Single-residue edits to a nanobody designed against TsaE

The target is tRNA threonylcarbamoyladenosine biosynthesis protein TsaE: MGVQEQIVYIKNEHDTEEFGMKLASSLEPGDIVALIGDLGTGKTTLTKYIAKGLGVTENIDSPTFNIVKEHKSGIIPLFHFDVYRLSSGDELLDIGADEYFYSDGVCIIEWADIVADVVPEKAKVILIEYGEKQGERIYRCIF

The starting nanobody, numbered sequentially along its chain, is: QVQLQESGGGLVQPGGSLRLSCAASGTDSDLLNMGWYRQAPGKERELVASILLGKMKTYAESVEGRFTISRDNVKNTLYLQMNSLKPEDTAMYYCRDFDTESWGQGTQVTVSS

Predicted starting complex, target first:
Amino acid sequence: MGVQEQIVYIKNEHDTEEFGMKLASSLEPGDIVALIGDLGTGKTTLTKYIAKGLGVTENIDSPTFNIVKEHKSGIIPLFHFDVYRLSSGDELLDIGADEYFYSDGVCIIEWADIVADVVPEKAKVILIEYGEKQGERIYRCIF
Amino acid sequence: QVQLQESGGGLVQPGGSLRLSCAASGTDSDLLNMGWYRQAPGKERELVASILLGKMKTYAESVEGRFTISRDNVKNTLYLQMNSLKPEDTAMYYCRDFDTESWGQGTQVTVSS
Repeated sequence: MGVQEQIVYIKNEHDTEEFGMKLASSLEPGDIVALIGDLGTGKTTLTKYIAKGLGVTENIDSPTFNIVKEHKSGIIPLFHFDVYRLSSGDELLDIGADEYFYSDGVCIIEWADIVADVVPEKAKVILIEYGEKQGERIYRCIF
Repeated sequence: QVQLQESGGGLVQPGGSLRLSCAASGTDSDLLNMGWYRQAPGKERELVASILLGKMKTYAESVEGRFTISRDNVKNTLYLQMNSLKPEDTAMYYCRDFDTESWGQGTQVTVSS
């Protein structure tokens, strides 16, 4: 099946919320979402709204120090990764990340290109770019 | 600043083949997220193929099975092998680096008898 690029123009945080809620409704156990974008592009904000769409009730903060945080309050377990501080995919595997990737939960990986070599090929990739105006973003979804 | 230069376009008969190249310069980093786009006259630019995270290859339905994207990490060059070309493949083909949002200048592919 061929993959289609979907371009979503995000004007403000409400658009991020709408997109995140819609994406969450399409996610299934075992899905991996890889978020790629520069610092400040809103990866954690998008993660927050995906988590909300999955029914997660906890606050969503980037797990910079713990690398991965588990959220089991929603309809599907959510495993939220922030690999910004890692140097390679080997470090991610050392903490047992493959057990999350091949589990029945959903993984969201912020900064996925830092660990590109170990991200499974089934991952759904979202490239987050800055738009023309302050606060605007462009999501390139390549599923 | 990343600079992208496409080459390999040309005139070819239906059923023929072409190999497009996109040479990247202006960076020491491997470009892990790249793609080929095309734009036919009067149409919007569309994604044809991509490599994501250095390894995940994706293809538009219209070219799947006929086109192959690949990358030479040593030369920092992205390729598009286009086989079984059809008149509908006639377009300007562009290389894009997703991380820097950079585009090449394009190379023309014309499939005509």

All structures and effects on binding described here are computed predictions, not measurements.

Step 1 makes the edit R96→A in the nanobody's CDR3, and predicted binding is weaker than for the template, the best design so far. R96 forms a salt bridge with target E129, although it also lies near the like charge of target R140. The variant has no reliable modelled pose, but losing the salt bridge probably costs more than relieving the repulsion gains.

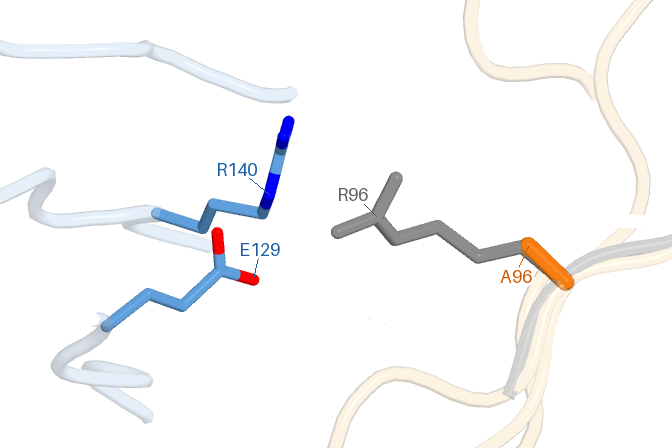
R96→A laid onto the earlier pose near target E129 and R140, with the old side chain gray, the new one orange and target residues blue. Each close-up shows one of several predicted models, with close polar atoms joined by dashes; only those that persist from model to model count as bonds in the text.

Step 2 introduces Y59→R in CDR2, which underperforms the template in the prediction. Y59 pairs with target V3 through a backbone-to-backbone hydrogen bond. Arginine could in principle make the same bond, so this contact does not explain why the variant cannot be placed with confidence.

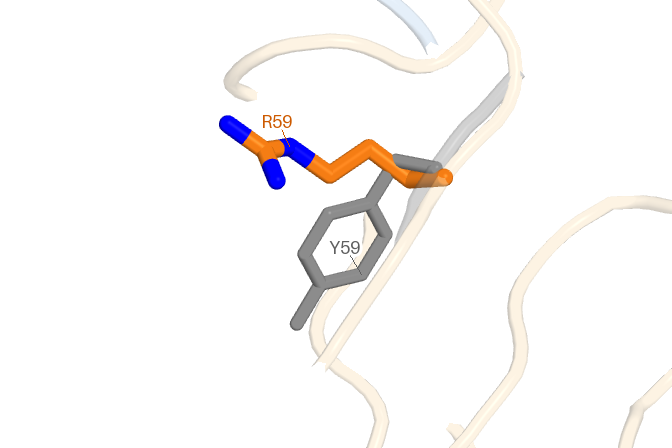
Y59→R laid onto the earlier pose, with no target residue close enough to be drawn.

Step 3, L52→V in CDR2, is predicted to reduce affinity. L52 rests against V125 and I142, hydrophobic strand residues of the target. The shorter, β-branched valine may fit this surface less well, though the modelled complex is too uncertain to show it.

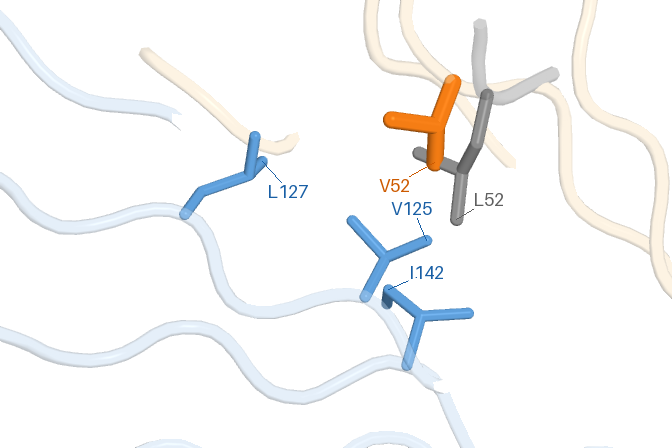
L52→V near target V125, L127 and I142.

With E101→L in CDR3 at step 4, modelled binding is weaker than the template's. E101 lies against target E129, bringing like charges together. Leucine removes that repulsion yet yields no dependable pose, which suggests that the position needs something a purely nonpolar side chain lacks.

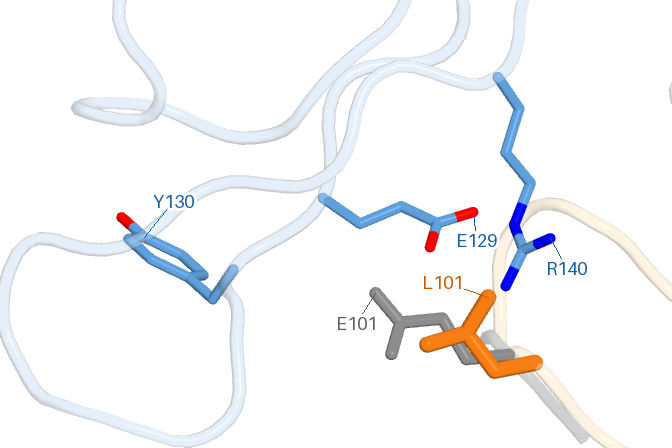
E101→L near target E129, Y130 and R140.

Step 5 tests N33→D in CDR1, and the computed result falls below the template. N33 contacts target L127, and the variant's placement is uncertain. Aspartate keeps nearly the same shape but adds a negative charge, which may be unwelcome beside a hydrophobic residue and near the target's acidic D113.

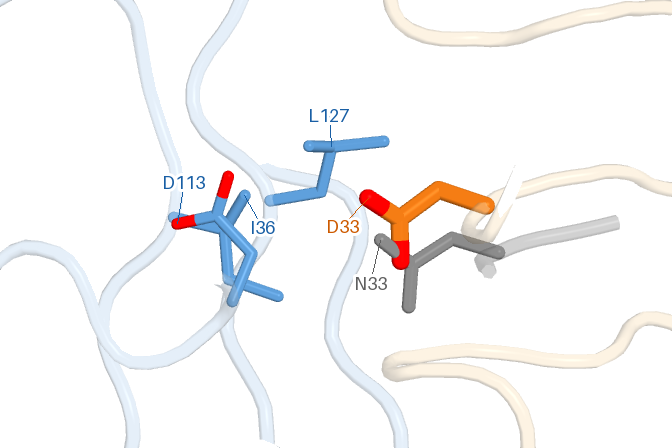
N33→D near target I36, D113 and L127.

At step 6, E101→D is predicted to lower affinity, and no trustworthy pose emerges. Aspartate keeps the charge that opposes target E129 while shortening the side chain that lies against it, so it plausibly gives up contact without curing the repulsion.

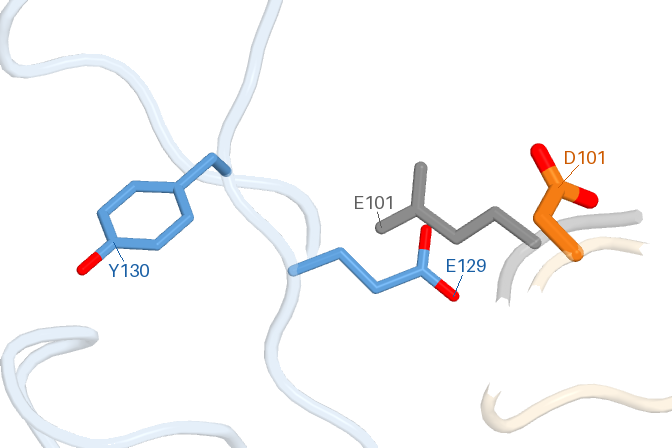
E101→D near target E129 and Y130.

With E101→F at step 7, predicted binding is again weaker than for the template. The complex is not confidently modelled. As with leucine, trading the acid beside target E129 for a hydrophobic group does not help, consistent with a need for polarity here.

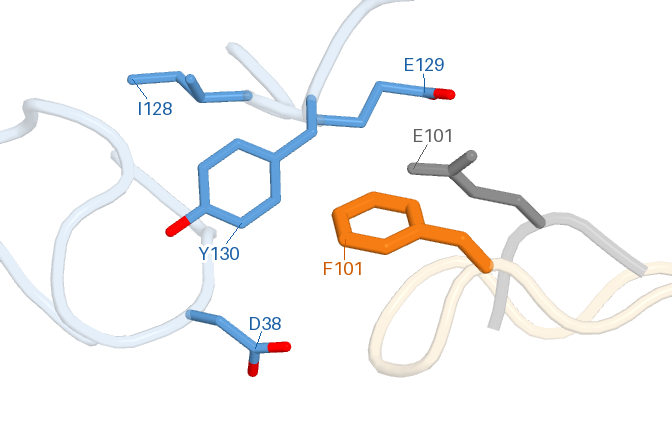
E101→F near target D38, I128, E129 and Y130.

Step 8 makes L52→M, which underperforms the template in the model and leaves the pose in doubt. Methionine is hydrophobic but longer and more flexible than leucine. Together with the valine result, this suggests that the surface at target V125 and I142 selects for shape as well as hydrophobicity.

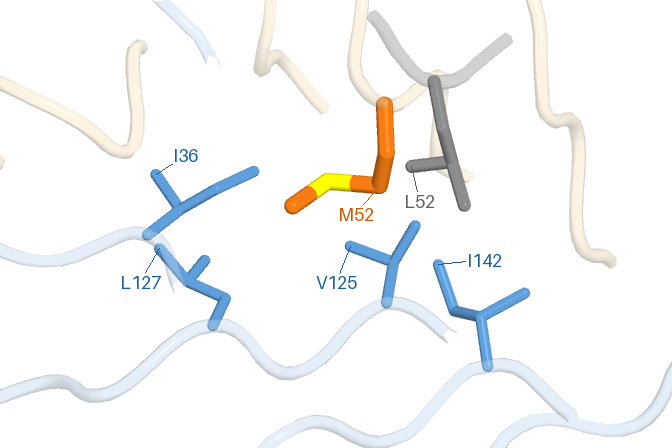
L52→M near target I36, V125, L127 and I142.

Step 9, F98→H in CDR3, is predicted to enhance affinity greatly. F98 packs against target L127, R140 and I142, whereas H98 retains only the contact with L127. A smaller, more polar ring may sit more comfortably near the charged R140, but the contacts alone do not account for so large a gain. The F98→H variant becomes the template.

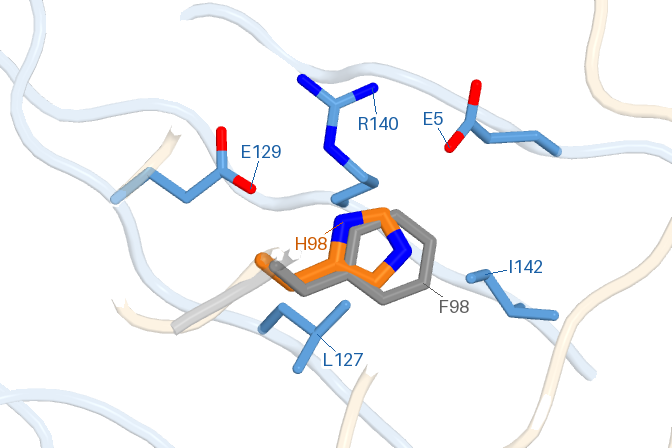
F98→H near target E5, L127, E129, R140 and I142.

With M56→K in CDR2 at step 10, computed binding is weaker than for the new template. M56 lies against target E121 and V125. Lysine instead hydrogen-bonds to the backbone of target E121 and A123 and touches I142, while binder L32 gains contact with target A116. The new bonds apparently do not repay the loss of methionine's nonpolar packing.

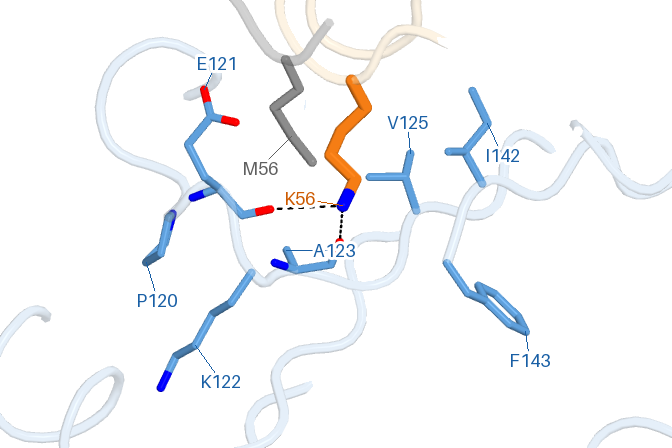
M56→K near target E121, A123, V125 and I142.

Step 11 introduces L53→Y in CDR2, and its predicted standing is far below the template's. L53 sits among target I36, A112, D113, A116 and V119. The tyrosine variant has no credible pose, probably because the large ring cannot be accommodated in this confined spot.

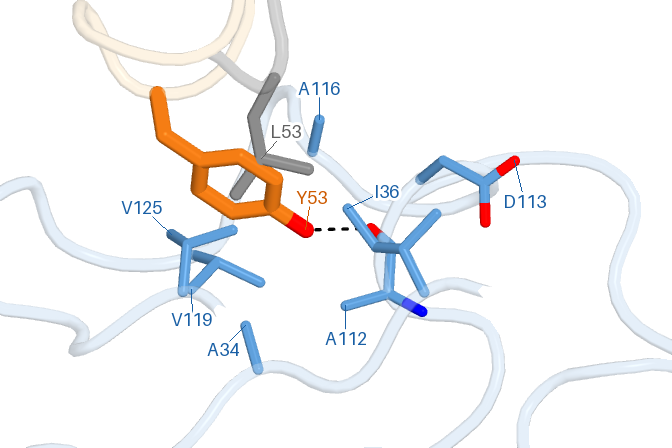
L53→Y near target I36, A112, D113, A116 and V119.

At step 12, E101→Q is predicted to enhance affinity. In the current template, E101 hydrogen-bonds to the backbone of target Y130 while still pressing against the like charge of E129. Glutamine keeps the bond and the E129 contact, adds packing against Y130 and carries no charge. It seems to succeed by combining glutamate's length and polarity with neutrality, which leucine, aspartate and phenylalanine cannot do. The edit is carried forward alongside F98→H.

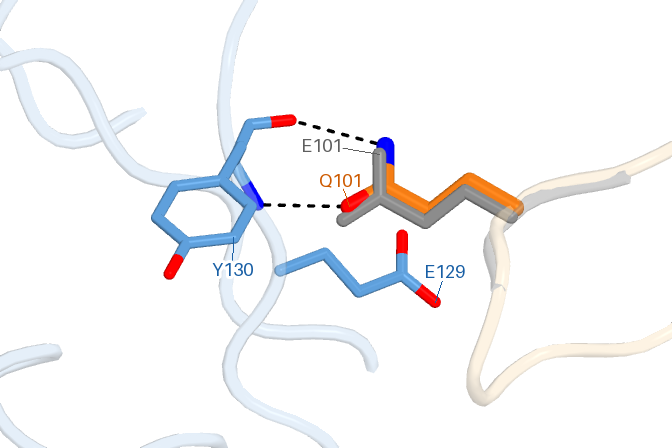
E101→Q near target E129 and Y130.

With L52→W at step 13, modelled binding is far weaker than the template's. Tryptophan keeps leucine's contacts with target V125 and I142 and extends to E5, L127 and R140. However, binder Y37, L47 and L53 lose their packing against target E5, I142 and A112, respectively. The bulky ring appears to make its own contacts at the expense of its neighbours' fit.

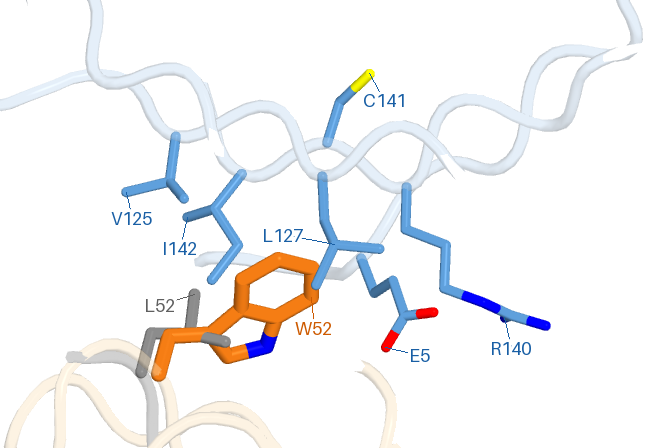
L52→W near target E5, V125, L127, R140 and I142.

Step 14 tests M56→N, which underperforms the template in the prediction. Asparagine still touches target V125 and exchanges packing against E121 for a hydrogen bond to its backbone. Binder L53 and H98 gain contacts with target V125 and R140, but binder Y37 leaves target E5 to bond with R140, and binder L47 loses target I142. As with lysine, a polar replacement gains backbone bonding yet seems to suit the site less than methionine.

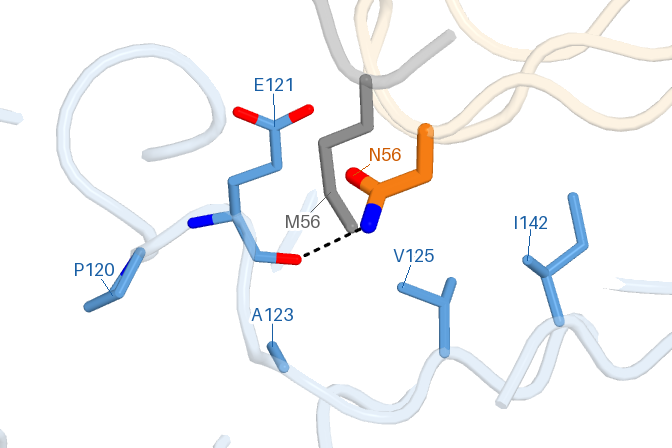
M56→N near target P120, E121, A123, V125 and I142.

Step 15, N33→V, is predicted to reduce affinity sharply. Valine might seem a natural partner for target L127, which N33 touches, but the variant cannot be positioned reliably. Since aspartate also fares worse, the position may depend on asparagine's neutral amide.

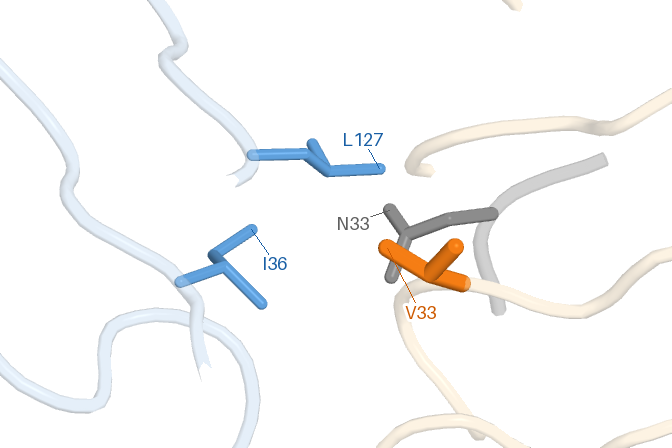
N33→V near target I36 and L127.

With S50→Y in CDR2 at step 16, predicted binding is far weaker than for the template. S50 only grazes target I142, whereas tyrosine packs against both L127 and I142. Binder L52 gains contact with target L127, and binder H98 touches target I128 and hydrogen-bonds to E129, but binder L47 and L53 lose target I142 and A112. The same losses occur with tryptophan at 52, suggesting that added bulk over these strands unsettles the surrounding fit.

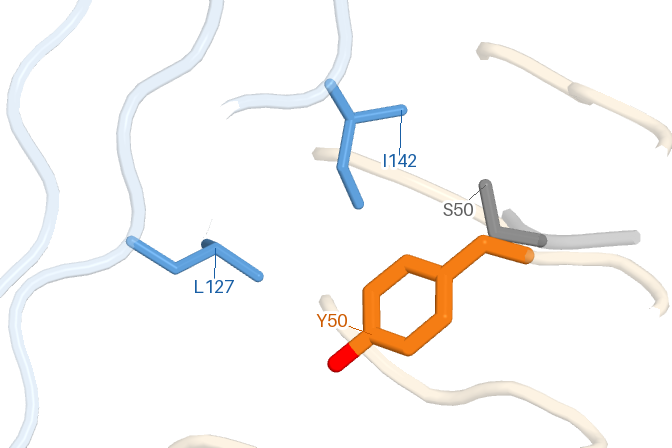
S50→Y near target L127 and I142.

Step 17 makes L53→G, which outperforms the template in the prediction. Glycine gives up leucine's packing and only brushes target D113 and A116. Around it, binder N33 moves from target L127 to D113, binder L52 moves from target I142 to I36, and binder K55 gains packing against target D117, while binder L32 loses target D113. Removing the side chain may let the loops settle more favourably, in keeping with tyrosine's poor result here. The edit joins the template.

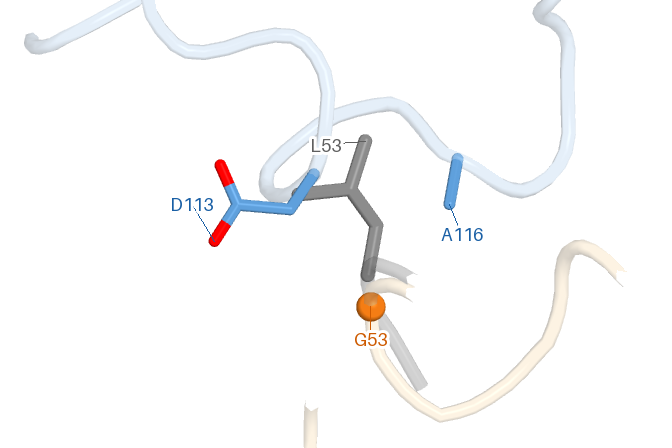
L53→G near target D113 and A116, with the old binder laid onto the new pose.

At step 18, Q101→F is predicted to lower affinity greatly. Phenylalanine packs against target E129 and Y130 but cannot keep glutamine's hydrogen bond to the Y130 backbone, and binder E61 loses contact with target G2. This supports the inference that polar bonding matters more than added packing at this position.

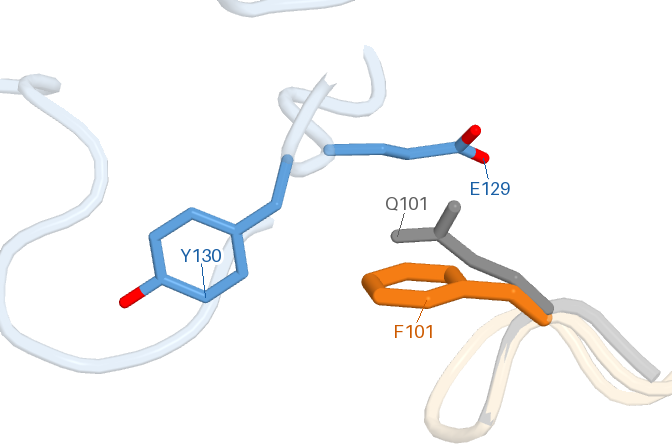
Q101→F near target E129 and Y130.

The best design overall carries L53→G/F98→H/Q101, the last from E101→Q, and is predicted to bind far better than the starting nanobody, with a confidently modelled interface: QVQLQESGGGLVQPGGSLRLSCAASGTDSDLLNMGWYRQAPGKERELVASILGGKMKTYAESVEGRFTISRDNVKNTLYLQMNSLKPEDTAMYYCRDHDTQSWGQGTQVTVSS

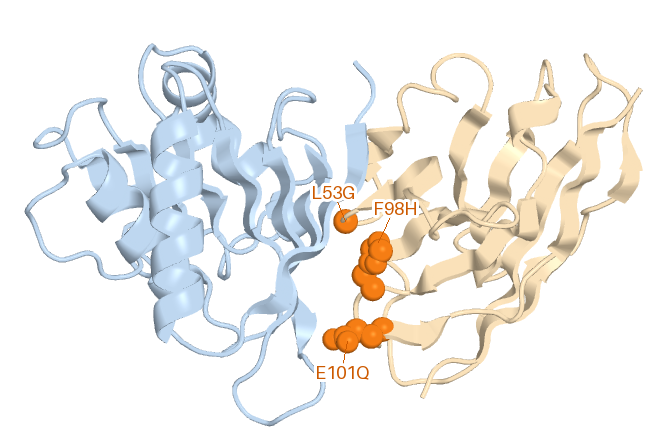
The whole final complex, with the target pale blue, the binder pale orange and the side chains that differ from the start as orange spheres.

The predictions favor a binder that covers the target's hydrophobic strand residues with side chains of moderate size and makes polar contacts around them. At binder position 52, leucine against target I36 and V125 is preferred to valine, methionine or tryptophan. Position 98 does much better with histidine than phenylalanine over target L127, and position 56 favors methionine, which finally rests on target V119, over lysine or asparagine. Small residues suit positions 50 and 53, serine and glycine respectively.

Target E129 is best met by binder R96, which forms the salt bridge, and by the neutral Q101, which also bonds to the backbone of target Y130. Binder N33 supplies an amide that hydrogen-bonds to target D113. Near the target's N-terminus, binder Y59 pairs with the V3 backbone and is preferred to arginine. Binder Y37 and E64 bond to target E5 and the G2 backbone, and binder L47 packs against target E5 and I142, although these framework positions are untested.

The models disfavor large aromatic side chains at binder positions 50, 52 and 53, acidic or purely hydrophobic residues at 33 and 101, and removal of the arginine at 96. Extra contacts at an edited residue are a poor guide on this target, because they often come with a loss of fit elsewhere.